An aspartate on an exposed helix, flanked by phenylalanines, sits at the center of this site on the anti-sigma factor antagonist of Crateriforma conspicua. The binder is an antibody Fv.

Target sequence: MIDYRTEVVGKNEDVLVVHLRGRMDSVTSDFLFDVFSSQVESDLNRVVIDCEELDYVSSSGLAALVRLHSRLRKAGGIVKLAAVNSSITDVLRVVHFEKLFGIYDTVDDAVLAF

Starting design: VH: QVQLQQSGADLVRPGASVKLSCTASGFGLIILYIHWVKQRPEQGLEWIGRIDPDTGETKYAPKFQDKATLTADTSSNTAYLQLSSLTSEDTAVYYCGRNSSLLSWGQGTTLTVSS VL: DIVMTQSQKLMSTSVGDRVSITCKASQIISFFVAWYQQKPGQSPKPLIYLASTRHTGVPDRFTGSGSGTDFTLTINNVQSDDLADYFCLQSLSPPNTFGAGTKLELK

Folding the sequences together gives this model.
């Protein structure tokens, strides 16, 4: 079961934050493309995914994040991860997500790094 | 704004094949999938399938597995729906839509299969 | 396949009313529901996606709610331009499936 909310932040109101909660796999991750498509049409191509309440992500869910990152970069954007908790830290490290994404301790740190 | 432009109406004979097109354009365009939907007169909407135009990966509804073939041309952001062995049951309006929530719809292509 | 049931096929209303159109999924689909409006001869028009997010340009008198299996499209202050067919879509599990639709008409 996955849930989410969004907010727009940053000095110029130009960073989309997506707060995730619960469990994500490839089936439940496709919604991120709906969210990002809607926001990029509004010139919001700087994205932070808040992982604080993300309890589980499957390998197929991770692959979906990689595809999202690739598609957003073609539109001139970047996805950053923030607040990765102990429940998923080892999974992200095993697949070397730190080489693909900026990973930050807090949402604020990720926003400031833009 | 993202726009989906579909090919024009077509009139074909039973037993033939037809290839319908859908081209996505616009600033800020992000596509995971192009979906295809069938709507018959006096009937609801039926999902045919989807294609990732970057990879060519497809998924079909079982009902359409042997009827429809989805292809794409990544360089032009164009997806194609080919329908084979046409019968009167294939007479419908066919729509394309962008991504899982169908955030953008094409204008529809009317296909008439008539002897 | 996940069945999306719109139990009301026809709803009669008056301008200014509040109308609630429901859609029930045969299994839990979280928030993976969208709502569309369709008028004769036109392509479907997106209203709501991901259960409650309003599509760009849709008046705020259209709201979506629900999670799990029970979803509602609410139209506040119904206008004559809102008289149309409304249907839901689930997008969690292929094949994606649509509700049969609810027609909104004047009393």
């Amino acid at each position: 079961m996955i849930d989410y909310r969004t907010e727009v932040v940053g000095k110029n109101e130009d960073v989309l934050v997506v707060h995730l909660r619960g469990r994500m796999d490839s089936v439940t991750s496709d919604f991120l493309f709906d969210v990002f498509s809607s926001q990029v049409e509004s010139d919001l191509n700087r994205v932070v995914i808040d992982c604080e309440e993300l309890d589980y992500v499957s390998s197929s869910g991770l692959a979906a994040l990689v595809r999202l990152h690739s598609r957003l970069r073609k539109a001139g954007g970047i996805v950053k991860l923030a607040a990765v908790n102990s429940s998923i830290t080892d999974v992200l490290r095993v697949v070397h997500f730190e080489k693909l994404f900026g990973i930050y301790d807090t949402v604020d740190d990720a926003v400031l790094a833009f | 704004q993202v726009q989906l432009q579909q090919s024009g109406a077509d009139l074909v004979r039973p037993g033939a094949s037809v290839k319908l097109s859908c081209t996505a354009s616009g600033f800020g365009l992000i596509i995971l999938y192009i979906h295809w939907v069938k709507q018959r007169p006096e009937q609801g909407l039926e999902w045919i399938g989807r294609i990732d135009p970057d990879t060519g990966e497809t998924k079909y509804a079982p009902k359409f597995q042997d009827k429809a073939t989805l292809t794409a041309d990544t360089s032009s952001n164009t997806a194609y729906l080919q329908l084979s062995s046409l019968t009167s049951e294939d007479t419908a309006v066919y729509y394309c839509g962008r991504n899982s929530s169908l955030l953008s719809w094409g204008q529809g292509t009317t296909l008439t299969v008539s002897s | 396949d996940i069945v999306m049931t719109q139990s009301q096929k026809l709803m009669s209303t008056s301008v200014g009313d509040r109308v609630s159109i429901t859609c029930k999924a045969s299994q839990i689909i979280s928030f993976f529901v969208a709502w569309y409006q369709q008028k004769p001869g036109q392509s479907p028009k997106p209203l709501i996606y991901l259960a409650s997010t309003r599509h760009t340009g849709v008046p705020d008198r259209f709201t979506g709610s629900g999670s799990g299996t029970d979803f509602t499209l609410t139209i506040n202050n119904v206008q004559s331009d809102d008289l149309a067919d409304y249907f839901c879509l689930q997008s969690l599990s292929p094949p994606n499936t649509f509700g049969a639709g609810t027609k909104l008409e004047l009393k």

Binder residues are marked heavy or light, and numbering runs sequentially along each chain. Every structure here, like every gain, loss or neutral result, is estimated by computation rather than measured.

The first candidate changes L to E at heavy position 32, S to R at light 30 and S to Q at light 93, and is predicted to impair binding severely. Originally, heavy L32 in CDR-H1 rests against target D30 and F33, light S30 meets target M1, and light S93 has no stable partner. The mutant cannot be placed reliably. A carboxylate beside target D30 may be repelled, but that mutation is not isolated.

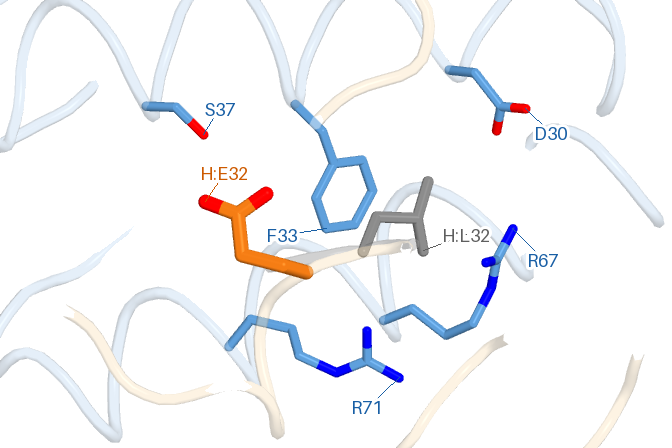
L to E at heavy 32, overlaid on the earlier pose, with the old side chain gray, the new one orange and target residues including D30 and F33 blue. These views use one predicted model apiece and draw its polar contacts as dashes; a bond that most other predictions lack is treated as absent in the text.

Changing S to H at heavy 101 and L to I at light 92 is predicted to be very damaging. Heavy S101 in CDR-H3 hydrogen bonds to target D34 through both backbone and side chain, while light L92 contacts target V27. No dependable pose emerges, perhaps because histidine is too bulky for the serine's place.

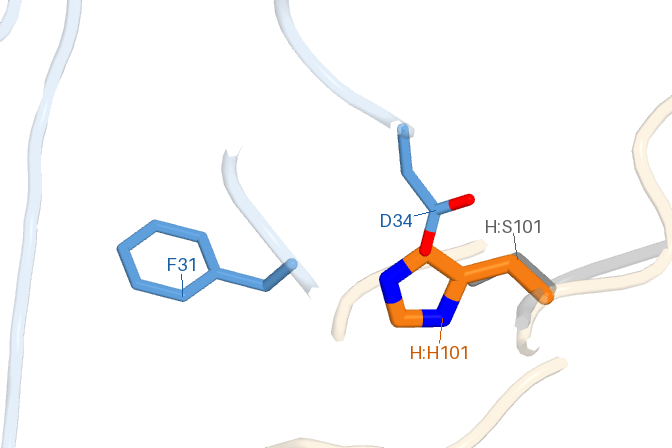
S to H at heavy 101, overlaid on the earlier pose beside target F31 and D34.

A lone mutation, S to R at heavy 100, is predicted to improve binding. The CDR-H3 serine only grazes target D30 and D34, whereas arginine forms a salt bridge with D30 and a hydrogen bond to the backbone of target V27. Its reach and charge apparently outweigh contacts lost at heavy V2 and I30. This becomes the working design, on which further mutations are made.

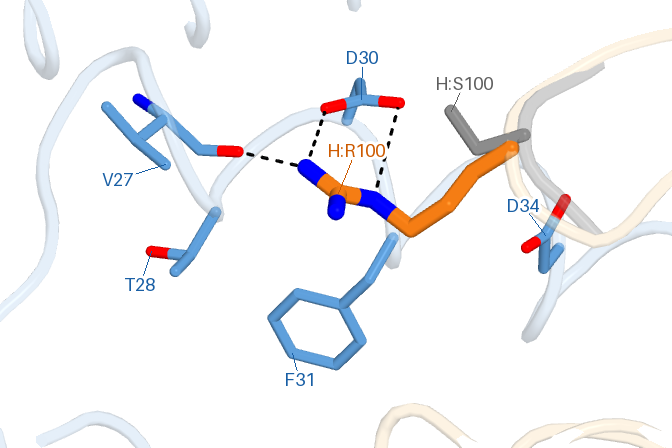
S to R at heavy 100, with target V27, D30 and D34.

Combining I to V at heavy 30, S to G at light 30 and L to A at light 92 is predicted to impair binding greatly. In the working design, heavy I30 lies against target F33, R71 and A75, light S30 meets target M1, and light L92 skims target V27 and T28. Shortening all three plausibly removes useful surface, though the modelled complex is too uncertain to tell.

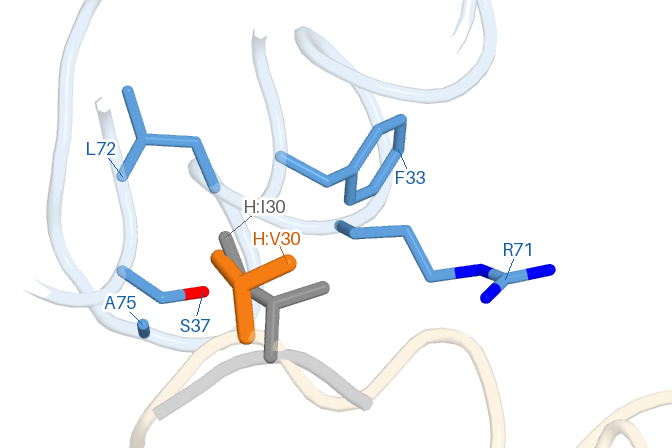
I to V at heavy 30, with target F33, R71 and A75.

Next come L to N at heavy 32 and T to R at light 56, a pair predicted to be highly damaging. The leucine contacts target D30 and F33, and the CDR-L2 threonine brushes target S38 and E41. Without a trustworthy pose for the mutant, the contacts cannot explain the loss.

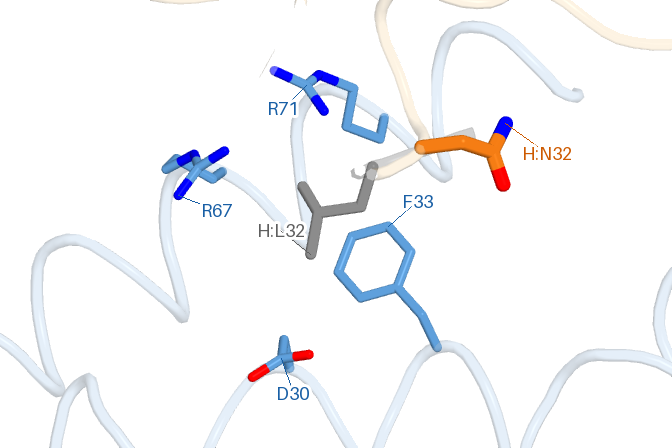
L to N at heavy 32, overlaid on the earlier pose near target D30 and F33.

Three heavy mutations, D to Y at 54, R to K at 100 and S to D at 101, are together predicted to impair binding. Tyrosine keeps contact with target R71 but loses the salt bridge. Lysine lies along target D30 and F31 without arginine's salt bridge, and the new aspartate brings negative charge close to target D34. The charge match seems poorer at all three positions.

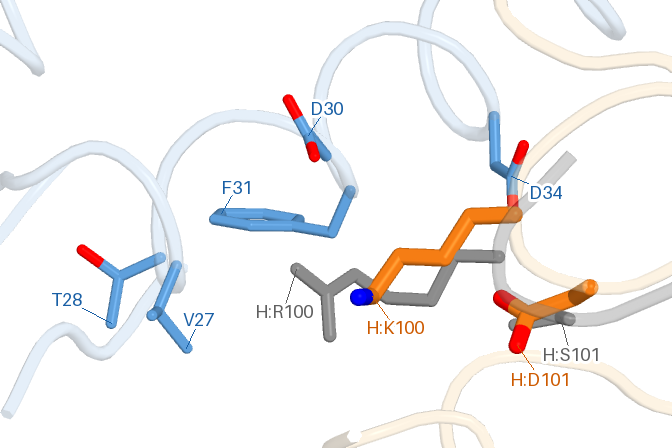
R to K at heavy 100 and S to D at heavy 101, with target D30, F31 and D34.

Y to H at heavy 33 with T to R at light 56 is predicted to be tolerated, leaving binding about level. Either ring at heavy 33 only brushes target D30 and R67. The arginine adds contact with target E41 and a hydrogen bond to target S42, but with no net gain the working design stands.

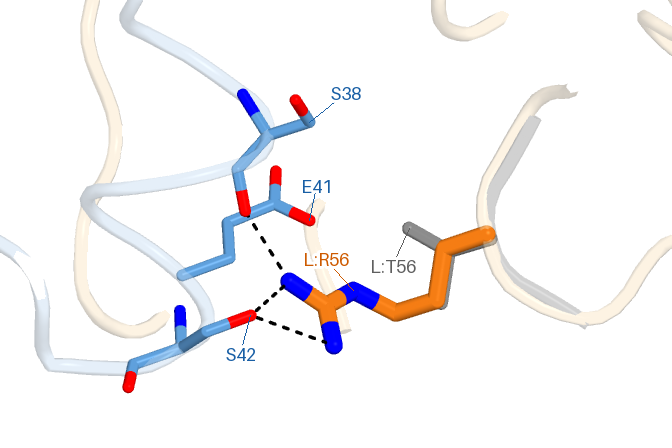
T to R at light 56, with target S38, E41 and S42.

The candidate carrying P to L at heavy 53, T to R at light 56 and N to D at light 96 is predicted to be advantageous, and all three are kept. Light R56 now forms a salt bridge with target E41, which threonine scarcely reached, and heavy I30 regains target F36 and S37. The salt bridge is a tempting explanation, but the other two mutations, without lasting target contacts before or after, could help by shaping their loops.

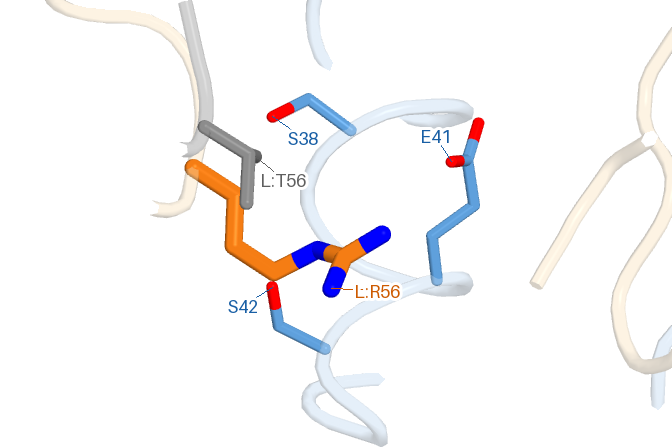
T to R at light 56, beside target S38, E41 and S42.

Pairing L to N at heavy 32 with T to L at light 53 is predicted to improve binding, so both join the working design. Asparagine keeps target F33 and releases target D30. Light 53 exchanges a hydrogen bond to target Y4 for nonpolar contact, which suits an aromatic ring, while the light L50 backbone takes up hydrogen bonding to Y4. Light R56 trades its salt bridge for a bond to the backbone of target E41. Heavy N32 and light R56 fared badly together earlier, so their effect appears to depend on the surrounding sequence.

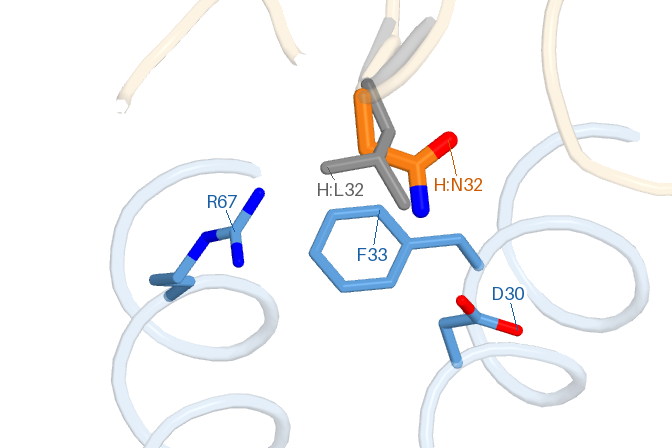
L to N at heavy 32, with target D30, F33 and R67.

With N to F at heavy 99 and S to Y at light 30, binding is predicted to be sharply impaired. Phenylalanine presses on target S37, which asparagine only skimmed, and tyrosine retains target M1. Heavy R98 loses its hydrogen bond to target S37 and heavy D54 its salt bridge to target R67, suggesting that added bulk disturbs polar pairings.

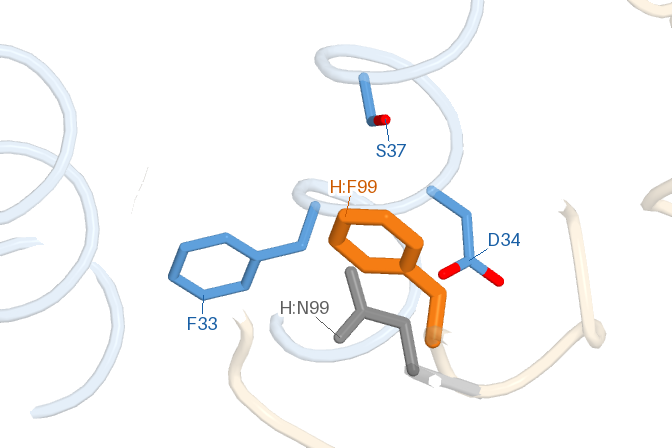
N to F at heavy 99, with target F33, D34 and S37.

Mutating N to I at heavy 32 and L to H at heavy 103 is predicted to do substantial damage. Isoleucine reaches target R71 as well as F33, and histidine hydrogen bonds to target D34, where leucine simply rested. However, heavy R98 and R100 lose hydrogen bonds to target S37 and V27, respectively. The new bonds may not repay those losses and the cost of burying a polar ring.

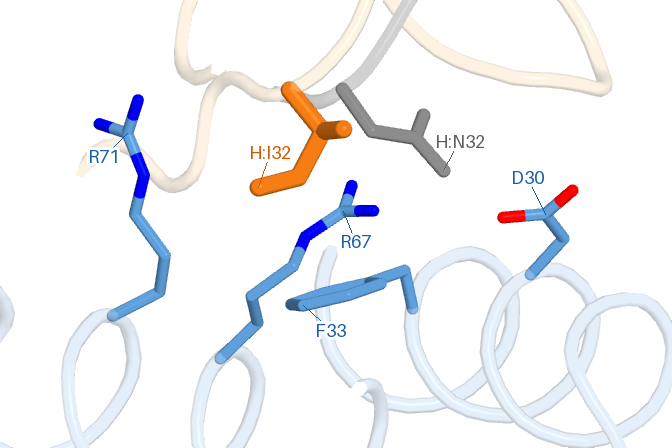
N to I at heavy 32, with target F33 and R71.

On its own, F to N at light 31 is predicted to be advantageous, and it is carried forward. The CDR-L1 phenylalanine covered target I2, D3, Y4 and F31, while asparagine hardly reaches I2 and D3. Local contacts therefore do not explain the gain. Removing the ring may let the Fv settle differently, since heavy F27 gains target V40 and E41, and heavy Q1 hydrogen bonds to E41.

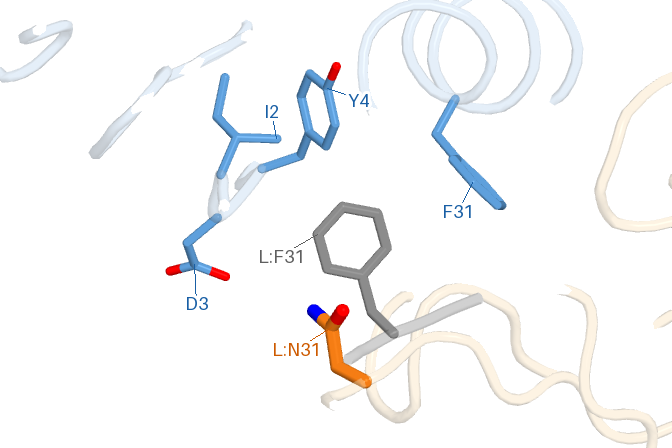
F to N at light 31, with target I2, D3, Y4 and F31.

Another candidate makes L to Y at heavy 29, I to G at heavy 31 and L to V at light 53, and is predicted to impair binding heavily. Heavy 29 keeps its backbone hydrogen bond to target R71, but heavy 31 loses its own, possibly because glycine loosens the loop. The shorter valine leaves target Y4 and just grazes target T6.

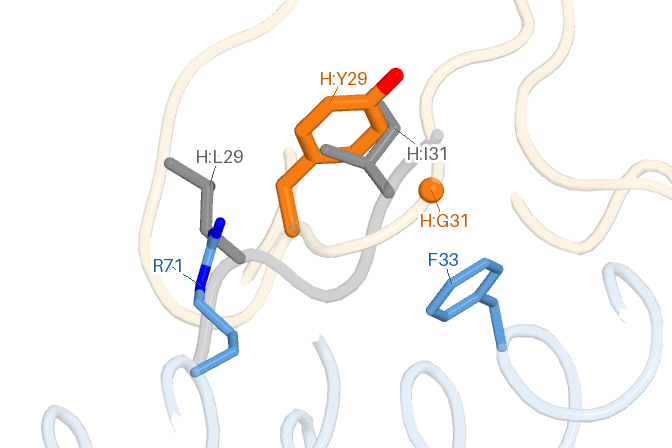
I to G at heavy 31 and L to Y at heavy 29, with target F33 and R71.

Reverting N to L at heavy 32 and R to T at light 56, alongside S to Y at light 30, is predicted to be strongly damaging. Leucine recovers target D30, and tyrosine sits more firmly on target M1. Light R56 had by now engaged target Q39 and E41 and formed a salt bridge with target D43, whereas threonine bonds only to the backbone of target S38. Losing this acidic loop probably contributes.

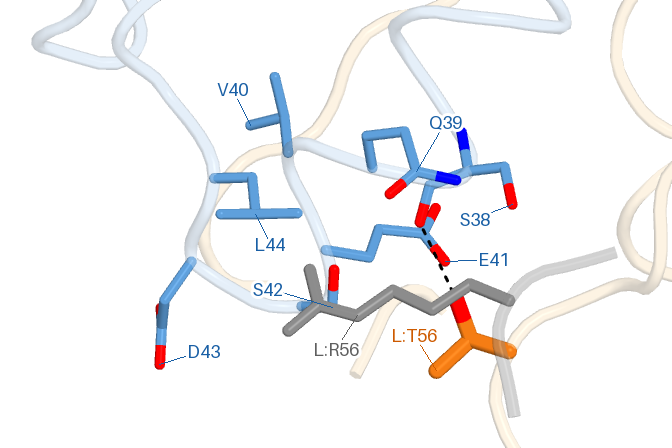
R to T at light 56, with target S38, Q39, E41 and D43.

For G to K at heavy 28, I to F at heavy 30 and L to F at heavy 103, the prediction is severe impairment. Heavy G28 lies at the fringe of target R71 and A75, heavy I30 nestles among target F36, S37, V40 and L72, and heavy L103 covers target D34 and S38. The mutant has no reliable placement. Crowding by the rings and repulsion between lysine and target R71 are both possible.

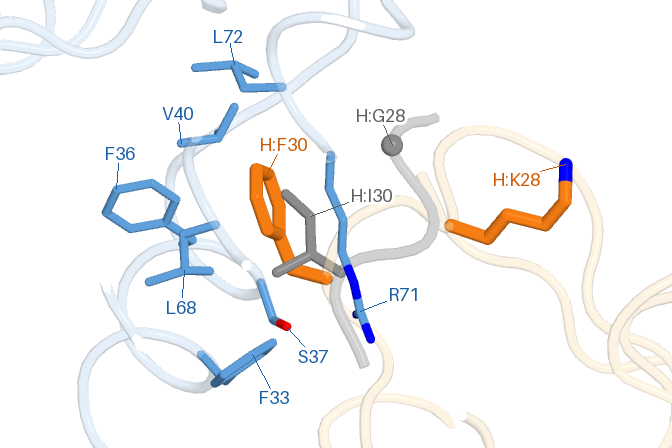
I to F at heavy 30 and G to K at heavy 28, with target F36, V40, R71 and L72.

The best design overall is the one completed by F to N at light 31, and it is predicted to bind far better than the start, with a confidently modelled interface. Its heavy chain carries L to N at 32, P to L at 53 and S to R at 100. Its light chain also carries T to L at 53, T to R at 56 and N to D at 96.

Final design: VH: QVQLQQSGADLVRPGASVKLSCTASGFGLIINYIHWVKQRPEQGLEWIGRIDLDTGETKYAPKFQDKATLTADTSSNTAYLQLSSLTSEDTAVYYCGRNRSLLSWGQGTTLTVSS VL: DIVMTQSQKLMSTSVGDRVSITCKASQIISNFVAWYQQKPGQSPKPLIYLASLRHRGVPDRFTGSGSGTDFTLTINNVQSDDLADYFCLQSLSPPDTFGAGTKLELK

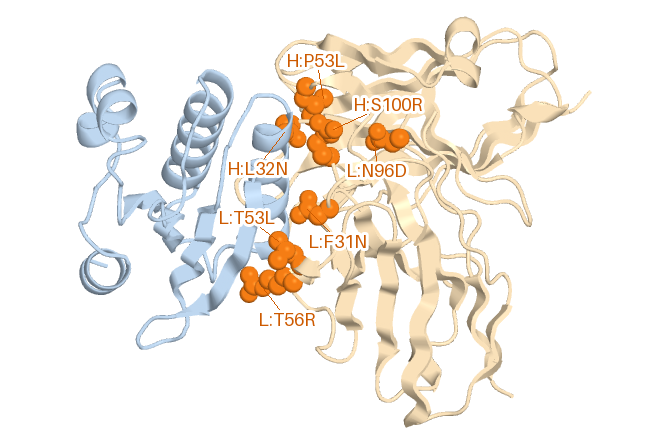
The final complex, with the target pale blue, the binder pale orange and side chains that differ from the start as orange spheres.

For this target, the predictions favor matching charge along the central helix: arginine at heavy 100 for target D30, a small hydrogen-bonding serine at heavy 101 for target D34, and polar heavy R98 and N99 for target S37. At the edges, they favor aspartate at heavy 54 facing target R67 and R71 and, in a suitable background, arginine at light 56 facing target E41 and D43. Aliphatic side chains suit heavy 30 near target F36 and V40, heavy 103 over target D34, and light 53 against target Y4. Asparagine is preferred to phenylalanine at light 31, while the choice at heavy 32 depends on context.

The predictions argue against acids beside target D30 or D34, rings at heavy 30, 99, 101 or 103, and glycine at heavy 31, although each of these warnings rests on candidates with several mutations.